This site on peptidyl-tRNA hydrolase poses a problem of mixed chemistry. A helix presents a valine and an alanine among polar and charged side chains, and the neighboring loops and strand add more charges. A binder has to cover the small nonpolar patches while accommodating groups that would otherwise be in water.

Target sequence: MATAAAAGSEAVAAEGAGSGSPDDPLLQYVVLRRDLWTDLSWPLGSVVAQGCHAATAALWGSREAAATLEYCSPENIDHMHKVVLEIKSEVQLRNLAAKLSEAGVAYKLWVEQPEDFATCLATAPNRKSAVAPLLKKLKLCKGT

Starting binder, a 64-residue minibinder: GLVRFYVKHQGDLYEFLYDEDTGQFYSVVRGKVYRVRAPGPQTYEEMLWKVFGDSAPEAEIIFD

All the structures and outcomes described here were computed, and none has been checked by experiment.

In the starting model, the binder's second and third strands lay against the target helix, with binder residues Y14, F16 and S27 gathered around target V91 and binder V29 against target R94 and N95. V51 and F52, on the binder's helix, met the stretch from target K88 to Q92. Around this center, binder D12, R37 and D54 formed salt bridges with target K99, E90 and K88, respectively.

The first step, V51E, brought a large predicted loss against the starting design. Binder V51 had rested against target V91 and made a backbone hydrogen bond to target S89. The glutamate preserved both and added hydrogen bonding and packing with S89, but binder F52 and D54 lost their links to target K88. The new contacts may not have repaid the cost of placing a charge beside a nonpolar patch.

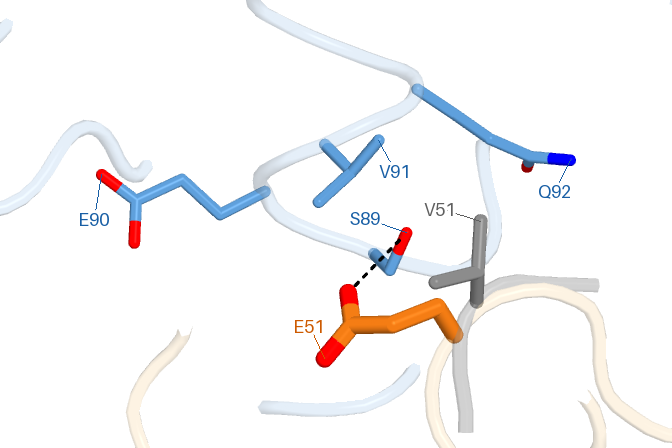
V51E near target S89, E90, V91 and Q92, with the old side chain in gray, the new one in orange and target residues in blue. Throughout, dashed lines are the polar contacts of just the one model drawn; the description keeps to bonds found in a majority of the models.

With V29K, predicted affinity decreased sharply. Binder V29, on the third strand, had fitted against target R94 and N95, and the variant could not be placed on the target with confidence. A long, positively charged lysine is plausibly a poor replacement for a compact side chain next to an arginine.

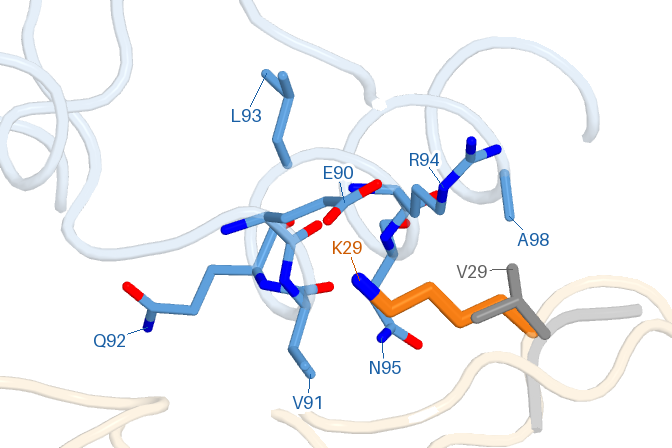
V29K laid onto the earlier design's pose, with target residues E90 through N95 and A98.

F52Y was computed to be strongly unfavorable. Like the phenylalanine, the tyrosine lay against target Q92, but the backbone hydrogen bond to target K88 disappeared. So did the salt bridge from binder D12 to target K99 and the packing of binder Y14 on Q92. Such scattered changes suggest that accommodating the hydroxyl shifted the binder on the helix.

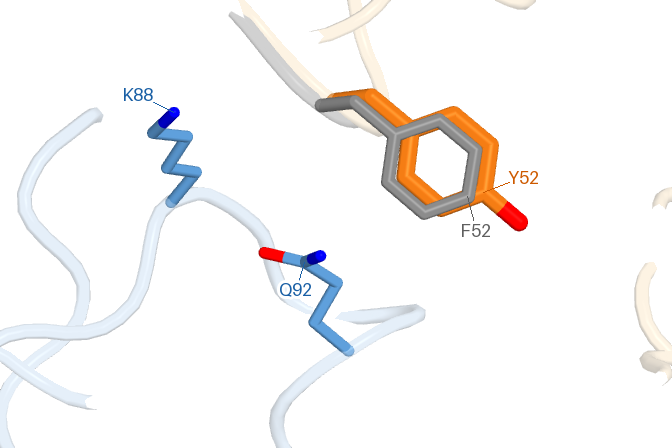
F52Y with target K88 and Q92.

R37N left predicted affinity about the same. From a binder loop, R37 had formed a salt bridge with target E90, hydrogen bonded to the backbone of E115 and leaned on F117, whereas the shorter asparagine made no lasting contact. These peripheral interactions apparently contributed little net benefit, perhaps because water competes well for them. The starting design remained the current lead.

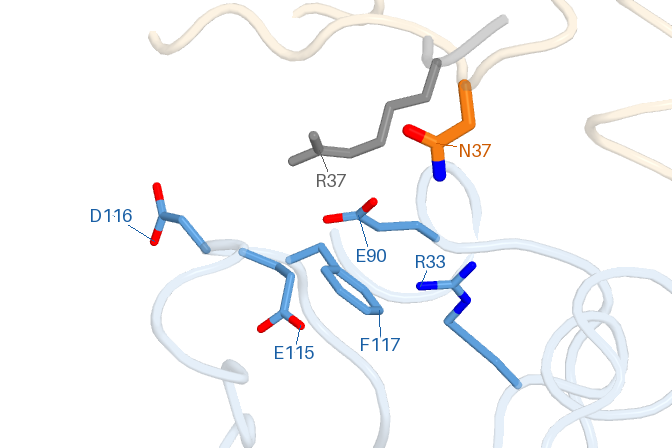
R37N with target R33, E90, E115, D116 and F117.

Y18K produced a predicted gain and became the current lead. This position lies on the binder's second strand, but neither tyrosine nor lysine touched the target consistently, so the contacts do not explain the result.

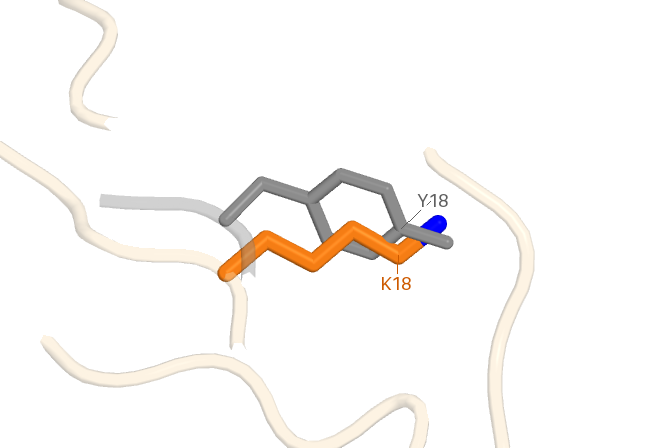
Y18K, with no target residue close enough to be drawn.

The next substitution, Y34L, was a large predicted loss. In the current lead, Y34 on the binder's fourth strand both lay against target R94 and hydrogen bonded to it. Leucine retained only the packing, binder K32 came close to the like-charged R94, and binder R37 lost its bonds to target E90 and E115. A broad aromatic face suits the flat, charged end of an arginine, and losing that face may have been the main cost.

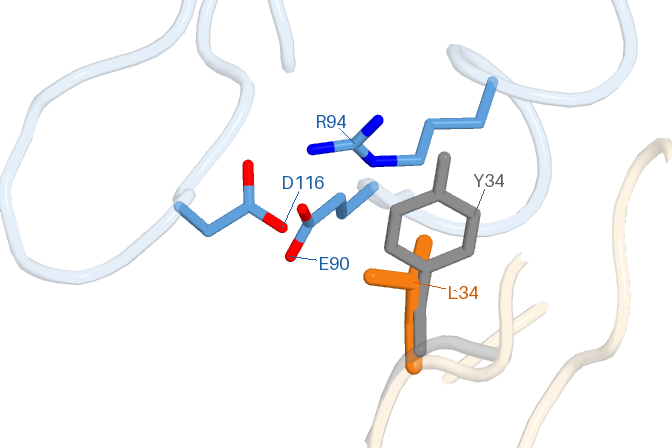
Y34L with target E90, R94 and D116.

Predicted affinity decreased steeply with L13I/F16Q/K50R, and the model gave no reliable binding arrangement. In the current lead, binder L13 had no persistent target contact, F16 covered target V91, and K50, on the binder's helix, paired with target D39. Putting a polar amide in place of the ring beside V91 is a chemically plausible cause, but the effects of the three substitutions could not be separated.

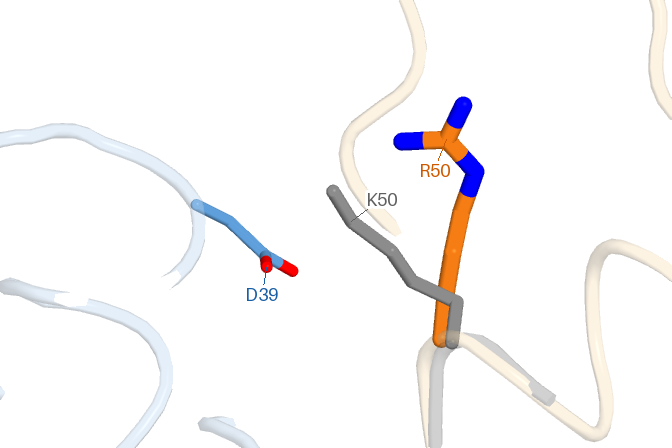
K50R laid onto the earlier design's pose, with target D39.

S55E was computed to be favorable and was carried forward alongside Y18K. The serine, in the loop after the binder's helix, had only grazed target K88, while the longer glutamate packed against it. Extra reach and a negative charge near the lysine probably helped, although no salt bridge from E55 was seen at this stage.

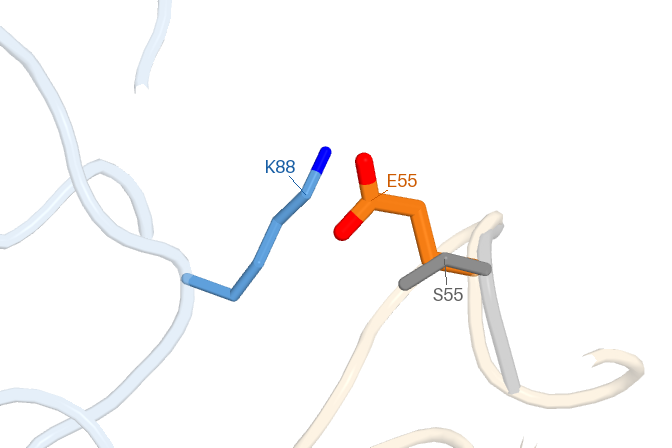
S55E with target K88.

F16Y gave a large predicted loss. The ring still met target V91, but binder D12 lost its salt bridge to target K99, binder Y14 came away from target Q92, and binder V29 from target R94. The added hydroxyl may have been hard to fit into this nonpolar contact without displacing the sheet. Both substitutions tried here added polarity, though only this one was tested alone.

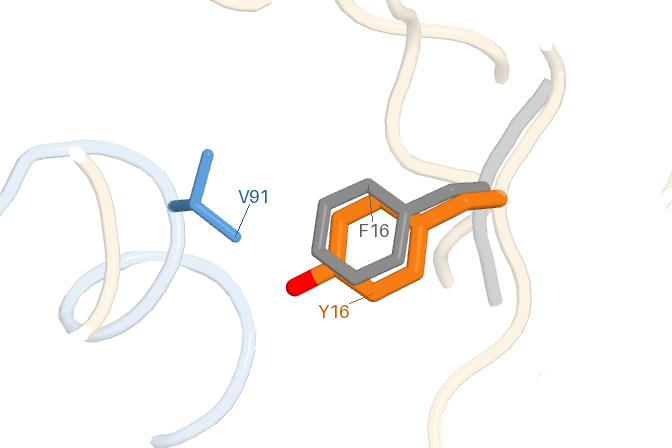
F16Y with target V91.

For S27L, predicted affinity again decreased greatly. Serine and leucine each touched target V91 from the binder's third strand, and with leucine, binder Y14 and V36 also packed on it. In exchange, binder V29 left target R94 and N95, and binder Y34 lost its hydrogen bond to R94. The bulkier side chain seemed to act as a wedge, adding nonpolar contact around V91 while lifting the neighboring residues off the helix.

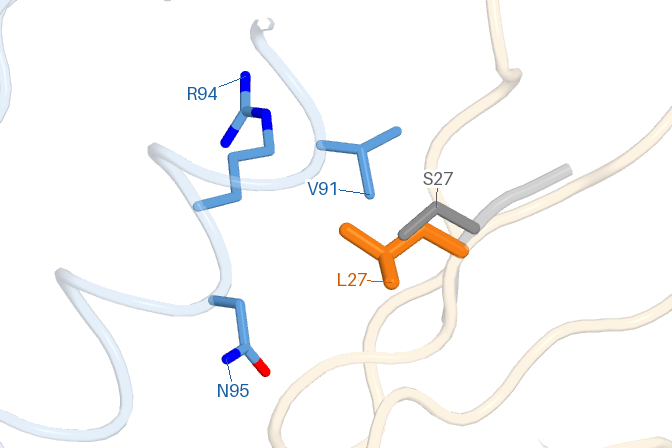
S27L with target V91, R94 and N95.

Y14L was computed to be highly unfavorable. In the current lead, this tyrosine on the binder's second strand spanned target Q92 and N95, which lie a helical turn apart. Leucine reached N95 but not Q92, suggesting that the position needed a side chain long and broad enough to lie across both amides.

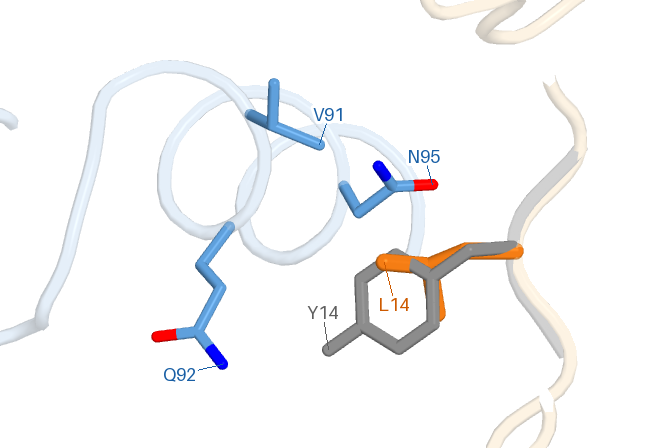
Y14L with target V91, Q92 and N95.

The combination Y14F/F16Y/V36S led to a large predicted loss, and its position on the target was uncertain. Beforehand, binder Y14 had covered target Q92 and N95, F16 had rested on target V91, and V36, in a loop, had just brushed V91. Because F16Y was already strongly unfavorable in the predictions by itself, this step did not show whether Y14 needed its hydroxyl or whether V36 could be polar.

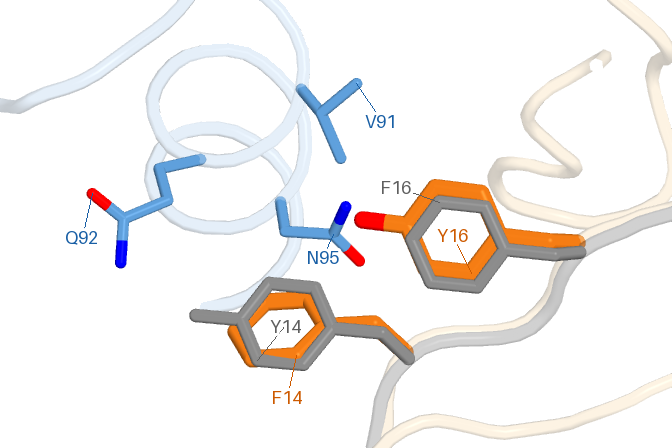
Y14F and F16Y laid onto the earlier design's pose, with target V91, Q92 and N95.

F52R caused predicted affinity to decrease markedly. In the current lead, binder F52 lay against target Q92, and with arginine no dependable complex emerged. The substitution replaced a rigid nonpolar ring with a flexible, charged chain, which may have disrupted that packing and sat poorly near target K88.

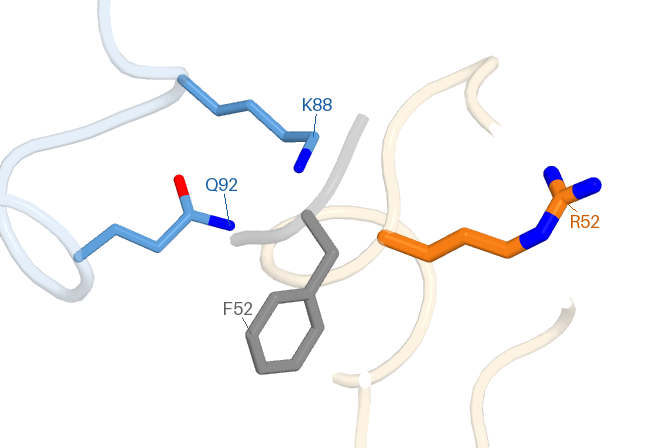
F52R laid out near target K88 and Q92.

F52G was also a large predicted loss, again without a well-defined placement. Glycine left no side chain to meet target Q92, and its flexibility could also have loosened the binder's helix.

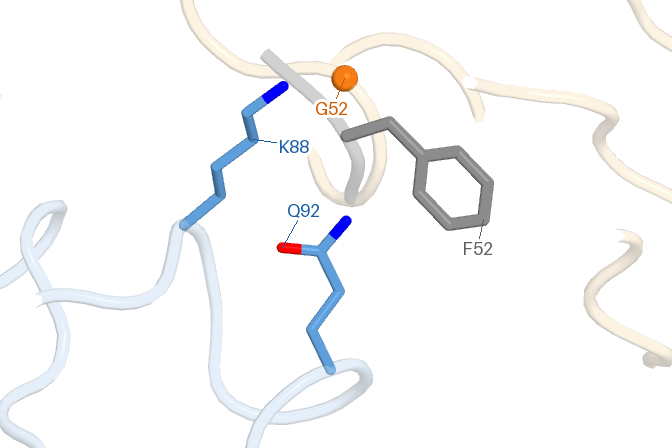
F52G with target K88 and Q92.

F52Q, too, was computed to be strongly unfavorable. Glutamine could in principle hydrogen bond with target Q92, yet no convincing complex replaced the one in which the ring had packed there. Taken with tyrosine, arginine and glycine, this suggested that position 52 needed nonpolar bulk of about phenylalanine's shape, whether for the interface, the binder's own fold or both.

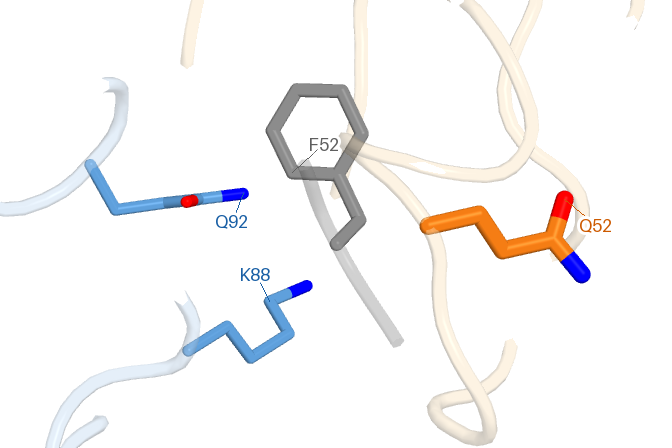
F52Q with target K88 and Q92.

With H9F/R30L/Q42L, predicted affinity increased, and all three substitutions joined the current lead. Position 9, on the binder's first strand, only skimmed target Q92 before and after, and loop position 42 had no sustained target contact in either form. In another binder loop, L30 kept the packing that R30 had made on target A98 but gave up a hydrogen bond to target S101. Elsewhere, binder E55 went from packing on target K88 to forming a salt bridge with it. Leucine is a reasonable partner for an alanine, and the new charge pair may have helped, but no single substitution could be credited.

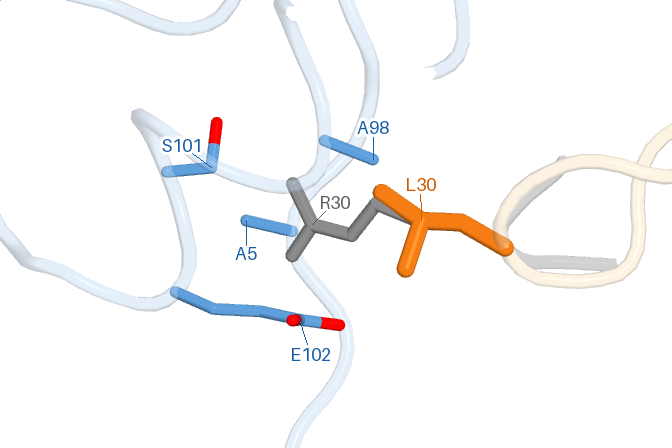
R30L with target A5, A98, S101 and E102.

Y34W was roughly neutral for predicted affinity, so the current lead kept its tyrosine. Tryptophan lost the hydrogen bond to target R94 but still lay against that arginine and also reached target D116. Since leucine lacked the same bond and fared far worse, a large aromatic surface probably mattered more here than the hydroxyl.

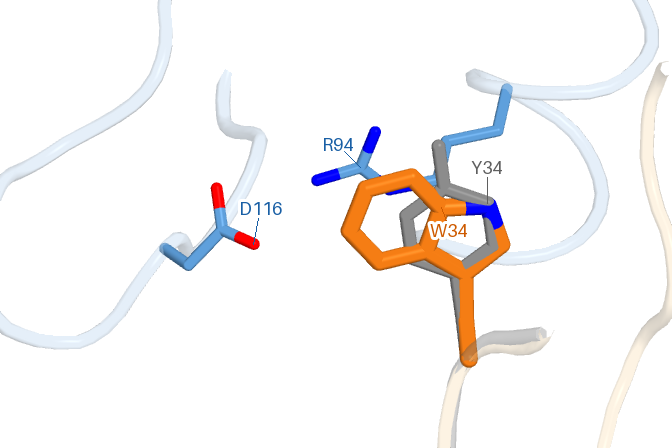
Y34W with target R94 and D116.

The best design overall combined H9F/Y18K/R30L/Q42L/S55E. It had a confidently modelled interface and showed a large predicted gain over the start.

Final binder sequence: GLVRFYVKFQGDLYEFLKDEDTGQFYSVVLGKVYRVRAPGPLTYEEMLWKVFGDEAPEAEIIFD

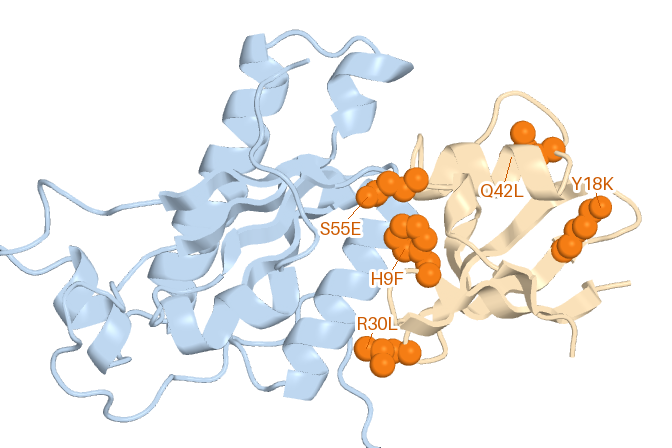
The whole final complex, with the target in pale blue, the binder in pale orange and the side chains that differ from the start as orange spheres.

For this target, the predictions favor a closely fitted center over the helix bearing V91, Q92, R94 and N95. Around target V91, they favor an unsubstituted ring at binder position 16, a small side chain at 27 and an uncharged one such as valine at 51. Target Q92 and N95 are best covered, among the variants tried, by binder F52 and Y14. Target R94 suits a compact nonpolar residue at binder position 29 and a large aromatic one, tyrosine or tryptophan, at 34.

The margins appear to leave more freedom. The predictions favor glutamate at binder position 55, joining D54 beside target K88, and accept leucine at 30 against target A98. The salt bridge from binder D12 to target K99 was present in the best design but never tested directly, while the contacts of binder R37 appeared dispensable. The changes to avoid, according to the predictions, are charge at binder positions 29 or 51, added polarity at 16 or 52, a leucine's bulk at 27, and removal of the ring at 14, 34 or 52.